The target is an ester cyclase from Pseudonocardiaceae.

Target sequence: MTGAQLVKHITEKVVNQGDLSIVYDLFASDYVAHKTGMSLPRGPEAFKMSVRQWRDAFPDYRVVIEDVFESGDLVTSRYVAEGTHLGALMGIPPSEKGFKITGTEVHRVADGKVAESWLADDIPRLLSDLGILAPVNTRPGQWT

Starting binder sequence: MSEETKKLVRKTFDEQLELFLENLEDELRRIKDDPDEVHFFLSQLAAGALLIYVMQYKVDDPPKIQEIYRLMLQLAYEFFDEWYAQ

Predicted structure:
Amino acid sequence: MTGAQLVKHITEKVVNQGDLSIVYDLFASDYVAHKTGMSLPRGPEAFKMSVRQWRDAFPDYRVVIEDVFESGDLVTSRYVAEGTHLGALMGIPPSEKGFKITGTEVHRVADGKVAESWLADDIPRLLSDLGILAPVNTRPGQWT
Amino acid sequence: MSEETKKLVRKTFDEQLELFLENLEDELRRIKDDPDEVHFFLSQLAAGALLIYVMQYKVDDPPKIQEIYRLMLQLAYEFFDEWYAQ
């Protein structure tokens, strides 16, 4: 299985279908994810919990990979993600509104497993789509 | 927003900023002259701090969440301005 095939497989089975039974087979025991503004727990068990929590908030959560590129041990994916806010999100009650965001991820693959990821989701756009935030498209002092 | 809330918001933002400070320098240098990239980056930082705050203090009211986010974003820009001026 190529790195690109691995990333596509994870996206479909784990993320889109919620199959958590294969996570330890596909992620390194010392897996690390990096995300601007958030400290993420390490390892496959933390990843499983993140997927579960995310799908609890958005039961119809779905990611479509638009492009995937592989160079050496790195896999870059560009994707569109969407879902409907039907469960609590970090304690915030469901709004029943939908979101649609784009994102980019880079994964380092070692020994047929994902070892490290760099995540660039547009979380402010997601929260704005859900009505939790109003759009703030420029520096706040200039907006008013 | 009360002065007590503003102090808690700033405290949360400062704590979250400190966690990322060592990793911020290279990214800020890369984007510092592109206003759209700066806004995107600081918005992500503000959103991360916001989610920590709302989870910790159990804030679930969207208008209040919006006030807190705007203050987090203001604090992010204050940090950027201070950093850029050095």
């Amino acid at each position: 299985m190529t790195g690109a095939q691995l990333v596509k497989h994870i996206t479909e089975k784990v993320v889109n279908q919620g199959d958590l039974s294969i996570v330890y087979d596909l992620f390194a025991s010392d897996y690390v994810a990096h995300k601007t503004g958030m400290s993420l727990p390490r390892g496959p068990e933390a990843f499983k919990m993140s997927v579960r929590q995310w799908r609890d908030a958005f039961p119809d959560y779905r990611v479509v990979i638009e492009d995937v590129f592989e160079s050496g041990d790195l896999v870059t994916s560009r994707y569109v993600a969407e879902g409907t806010h039907l469960g609590a999100l970090m304690g915030i009650p469901p709004s029943e509104k939908g979101f649609k965001i784009t994102g980019t991820e880079v994964h380092r693959v070692a020994d047929g497993k994902v070892a490290e990821s760099w995540l660039a989701d547009d979380i402010p756009r997601l929260l704005s789509d859900l009505g939790i935030l109003a759009p703030v498209n420029t520096r706040p002092g200039q907006w008013t | 927003m009360s002065e007590e809330t503003k102090k808690l918001v700033r405290k949360t933002f400062d704590e979250q900023l400190e966690l990322f400070l060592e990793n911020l320098e290279d990214e800020l240098r890369r984007i510092k002259d592109d206003p759209d990239e700066v806004h995107f980056f600081l918005s992500q930082l503000a959103a991360g701090a916001l989610l920590i705050y709302v989870m910790q203090y159990k804030v679930d009211d969207p208008p209040k969440i919006q006030e807190i986010y705007r203050l987090m974003l203001q604090l992010a820009y204050e940090f950027f301005d201070e950093w850029y001026a050095q």

The structures here are computed rather than measured, so read every effect on binding as a prediction.

Q: What does L45F do in helix 2 of the binder?

A: Predicted affinity stays about the same. Leucine only grazes target G37, while phenylalanine rests against both T36 and G37, but the added contact brings no clear benefit. The starting design remains the parent, the best design so far and the one that receives the next edit.

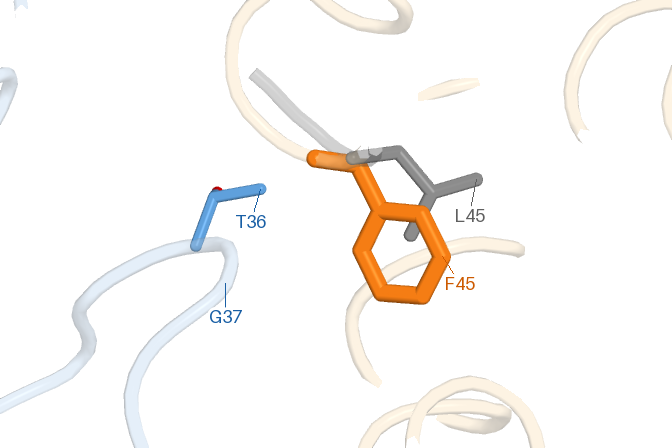
The L45F edit beside target T36 and G37, with the old side chain gray, the new one orange and target residues blue. Each close-up shows one of several predicted models, with close polar atoms joined by dashes; only those that persist from model to model count as bonds in the text.

Q: How does L24Q, in binder helix 1, fare?

A: The modelled interface improves. Leucine has no lasting contact with the target, whereas glutamine hydrogen-bonds to the backbone of the target's K35, G37 and M38. Its longer reach and polar tip plausibly suit this stretch, where a strand runs into a loop. Elsewhere, binder F40 gains contacts while H39 and Q44 lose some. This candidate becomes the parent.

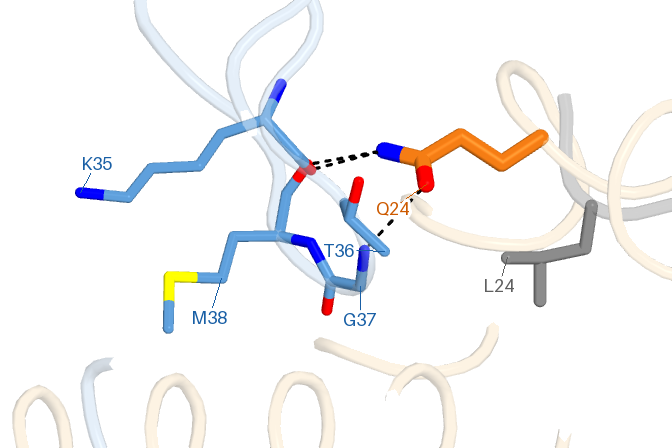
L24Q with target K35, T36, G37 and M38, the old binder superimposed on the new pose.

Q: What follows from P62I in binder helix 3?

A: This edit is predicted to strengthen binding, and it is carried forward. Proline only skims target G131 and I132, while isoleucine settles against I132, a nonpolar pairing that may explain the gain. Nearby, binder Q66 moves its hydrogen bond from the backbone of target A134 to that of I132.

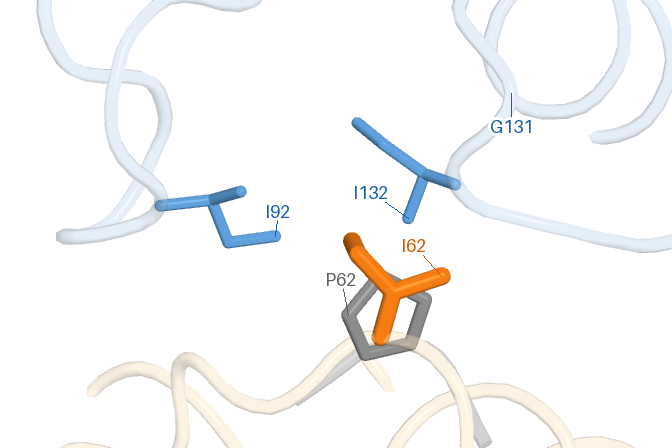
P62I shown with target I92, G131 and I132.

Q: What happens with A47G in binder helix 2?

A: The modelled interface deteriorates sharply. Alanine's methyl group lies against target P124, and with glycine the binder can no longer be placed reliably. Glycine removes that small nonpolar contact and also tends to destabilize helices, so either effect could contribute. The parent keeps A47.

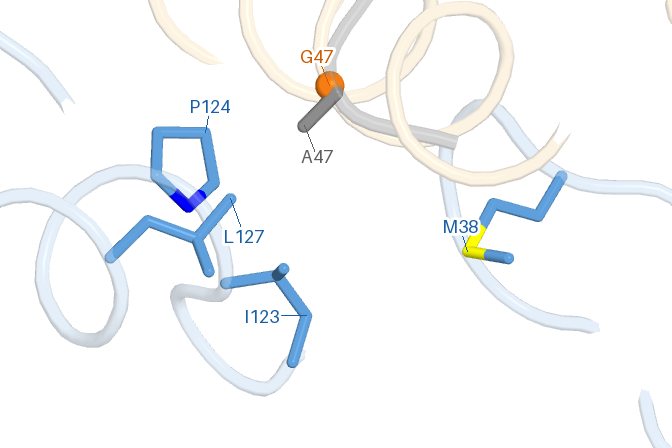
A47G among target M38, I123, P124 and L127.

Q: How does Y69F, in binder helix 3, compare with the parent?

A: Predicted affinity is essentially unchanged. Both rings lie against target L133, which suggests that the tyrosine hydroxyl adds little beside this nonpolar residue. The edit is not adopted.

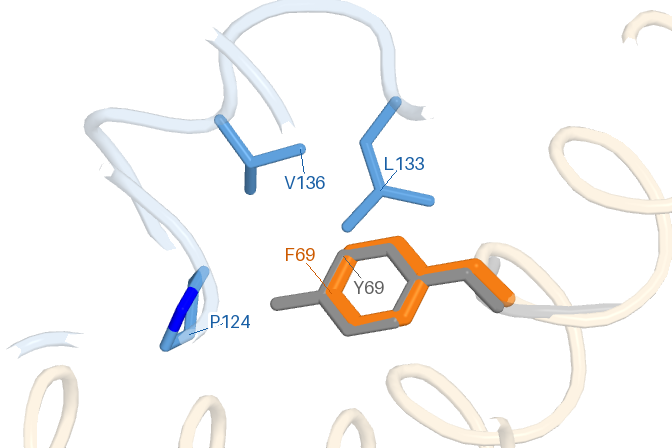
Y69F near target P124, L133 and V136.

Q: And Y69V at the same position?

A: Predicted affinity decreases steeply. Where tyrosine meets target L133, valine leaves the candidate without a dependable binding arrangement. It may be too short to stand in for the ring, and its branching close to the backbone is less favorable in a helix. Y69 stays.

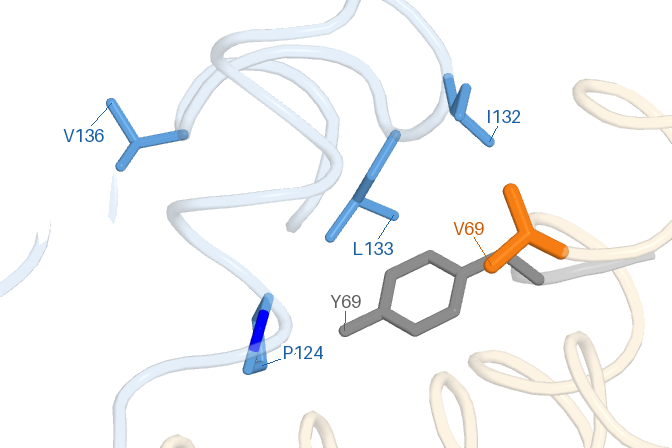
Y69V with target P124, I132, L133 and V136.

Q: What is the effect of I65F in binder helix 3?

A: It is predicted to weaken binding greatly. Phenylalanine keeps isoleucine's contact with target I92 and adds I132, but binder V54 and D60 lose touch with target I92 and P93, respectively. Binder Q66 also switches backbone partners, and L50 picks up target L133. The ring may be too bulky here, forcing its neighbors to rearrange. The parent retains I65.

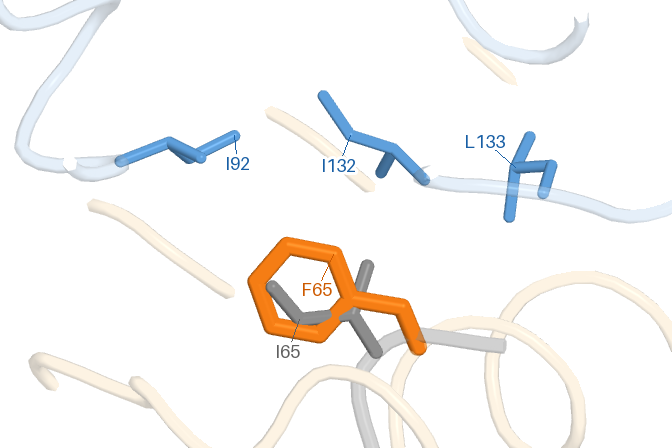
I65F alongside target I92, I132 and L133.

Q: What does Q24T do in binder helix 1?

A: The modelled interface deteriorates. Glutamine's hydrogen bonds to the backbone of target K35, G37 and M38 disappear, and threonine makes no persistent contact in their place. Although polar, it is probably too short to span the gap. Q24 remains.

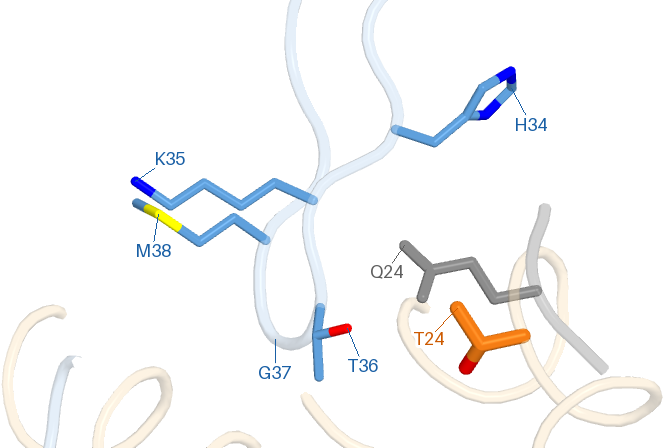
Q24T beside the target stretch from H34 to M38.

Q: How does the neighboring edit N23D turn out?

A: Predicted affinity increases, making this candidate the parent. Asparagine only brushes target S39, aspartate only brushes target H34, and binder L19 loses its contact with S39. The new negative charge might suit the surroundings, but these contacts do not explain the gain.

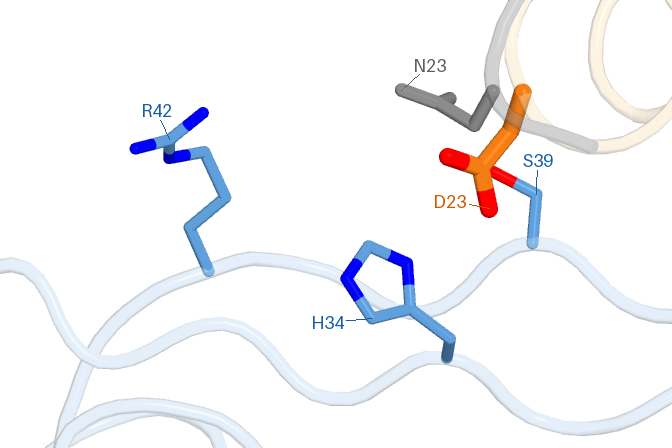
N23D with target H34, S39 and R42.

Q: What comes of F20V, also in binder helix 1?

A: The modelled interface improves, and the edit is kept. Phenylalanine touches target G37, while the smaller valine fits against both G37 and M38, perhaps letting the helix sit more comfortably along this loop. Farther away, binder A47 gains contact with target I123, and binder D36 replaces D81 as the salt-bridge partner of target R139. Binder H39 and L73 give up interactions with target V136, so the benefit may reflect a broader adjustment.

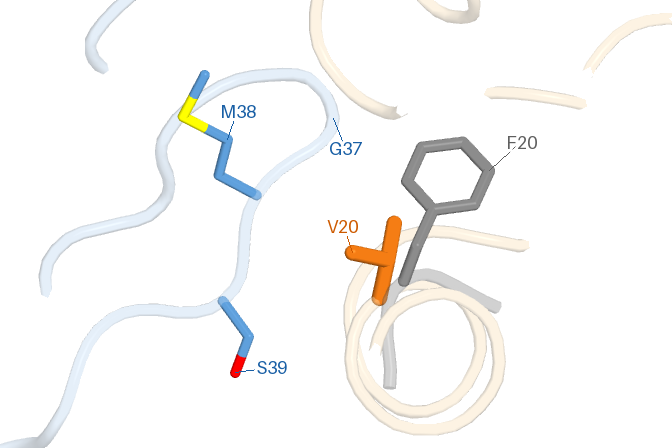
F20V next to target G37, M38 and S39.

Q: How does M55Q, in binder helix 2, affect the design?

A: The modelled interface is about as good as before. Glutamine lies against target M90 just as methionine does, suggesting that a polar side chain of similar length can supply this contact. The parent is unchanged.

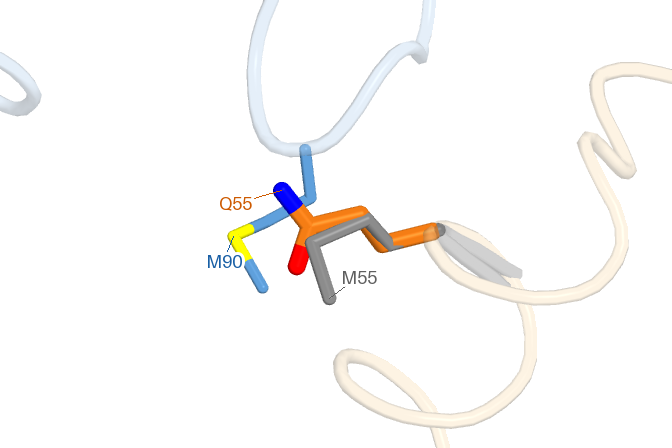
M55Q with target M90.

Q: What happens with Y69L in binder helix 3?

A: Leucine is predicted to weaken binding. It still meets target L133, but binder A47, L51 and I62 lose their respective contacts with target P124, L127 and I132. New interactions from binder S43, Q44 and Q66 apparently fail to compensate. Together with the phenylalanine and valine candidates, this suggests that an aromatic ring supports the surrounding fit better than a smaller aliphatic group. Y69 is retained.

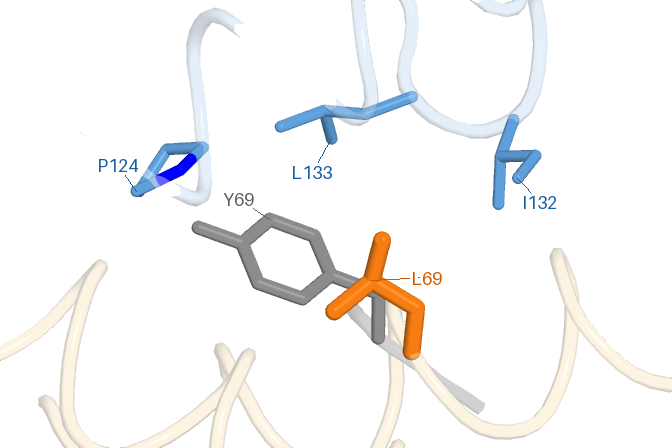
Y69L near target P124, I132 and L133.

Q: What does Q44N do in binder helix 2?

A: Predicted affinity holds roughly level. Glutamine hydrogen-bonds to the backbone of target T36, D121 and I123 and rests against T36 and M38. The shorter asparagine keeps only the bonds to D121 and I123. These may be the ones that matter most, or new contacts from binder D23, F40 and L45 may offset the loss. The parent keeps Q44.

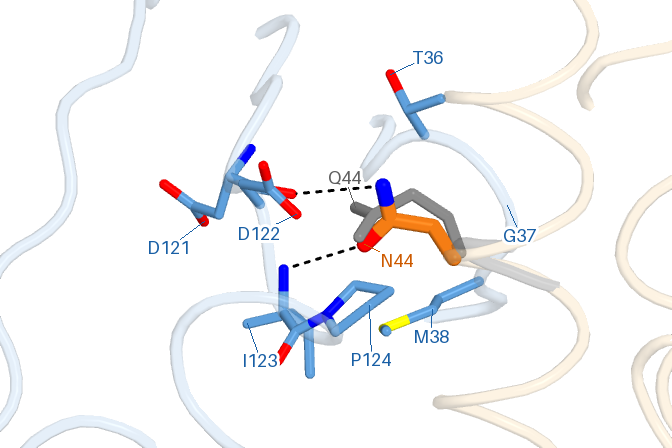
Q44N with the target segments T36 to M38 and D121 to P124.

Q: How does K64E, in binder helix 3, fare?

A: Predicted binding hardly changes. Neither lysine nor glutamate has a sustained contact with the target, which probably explains why reversing the charge is tolerated. The salt bridge from binder D36 to target R139 drops out at no evident cost. The edit is not carried forward.

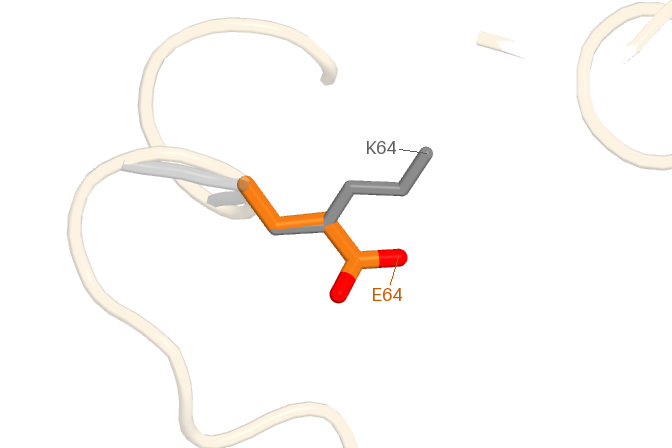
K64E, with no target residue near enough to be drawn.

Q: What is the result of Q24M in binder helix 1?

A: Predicted affinity remains close to the parent's. Methionine gives up the hydrogen bonds to the backbone of target K35, G37 and M38 and leans on T36 instead. Since leucine and threonine both do less well than glutamine, a long, flexible side chain that reaches the loop may matter more than hydrogen bonding itself. Q24 stays.

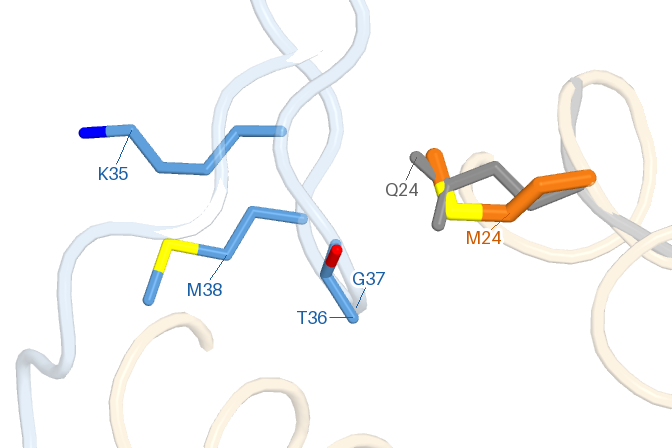
Q24M beside target K35, T36, G37 and M38.

Q: What about M55F in binder helix 2?

A: The modelled interface neither improves nor deteriorates appreciably. Phenylalanine contacts target M90, as methionine and glutamine do, so this position appears to accept quite different side chains. The parent retains M55.

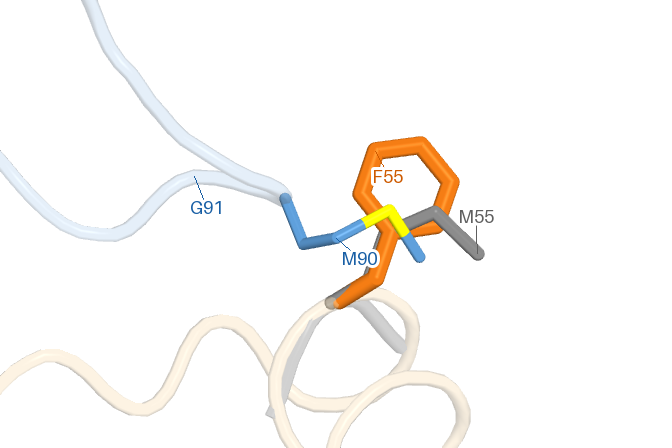
M55F near target M90 and G91.

Q: How does I62W, in binder helix 3, compare with the parent?

A: Predicted affinity decreases. Tryptophan keeps isoleucine's contact with target I132 and extends to I92, S95 and G131, and binder H39 gains contacts too. However, binder L51 parts from target L127, and binder D36 loses its salt bridge. The large ring may shift the binder into a poorer overall fit even while touching more of the target. I62 is kept.

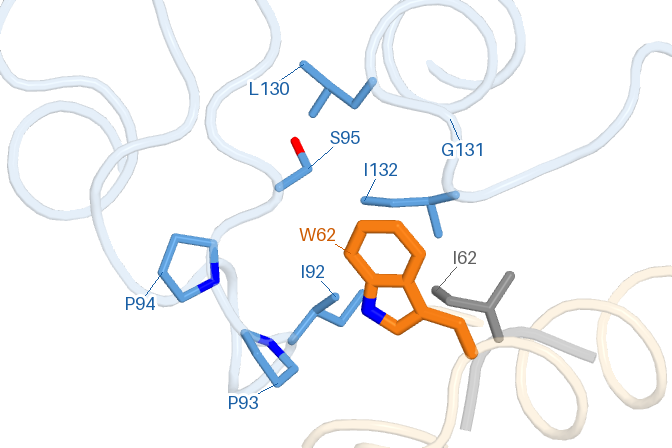
I62W among target residues including I92, S95, G131 and I132.

The best design overall carries F20V/N23D/Q24 as its helix 1 cluster and I62 in helix 3; written against the start, its edits are F20V/N23D/L24Q/P62I. Its predicted affinity is far higher than the starting design's, and its interface is modelled with confidence.

Final binder sequence: MSEETKKLVRKTFDEQLELVLEDQEDELRRIKDDPDEVHFFLSQLAAGALLIYVMQYKVDDIPKIQEIYRLMLQLAYEFFDEWYAQ

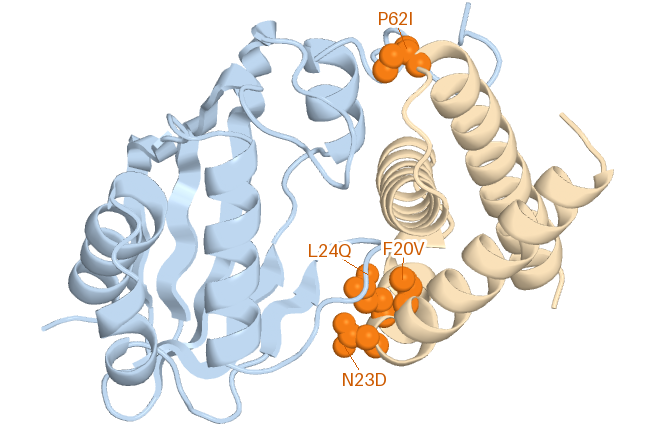
The whole final complex, with the target pale blue, the binder pale orange and the side chains that differ from the start as orange spheres.

Along the target's H34 to S39 stretch, the predictions favor a compact valine over phenylalanine at binder position 20, and a long side chain at 24, either glutamine for backbone hydrogen bonds or methionine for packing. They also favor aspartate at 23, which hydrogen-bonds to target H34 in the final model.

In binder helix 2, they favor alanine over glycine at 47, against target I123 and P124, and accept either glutamine or asparagine at 44 to bond with the backbone of target D121 and I123. Binder F40, F41, L51 and V54 add nonpolar contacts, and D36 pairs with target R139, though no edit tests these positions directly.

Against the nonpolar patch of target I92, I132 and L133, the predictions favor isoleucine at binder positions 62 and 65 and an aromatic ring at 69. Binder positions 45, 55 and 64 tolerate the edits tried. The choices to avoid, by these predictions, are leucine or threonine at 24, glycine at 47, proline or tryptophan at 62, phenylalanine at 65, and leucine or especially valine at 69.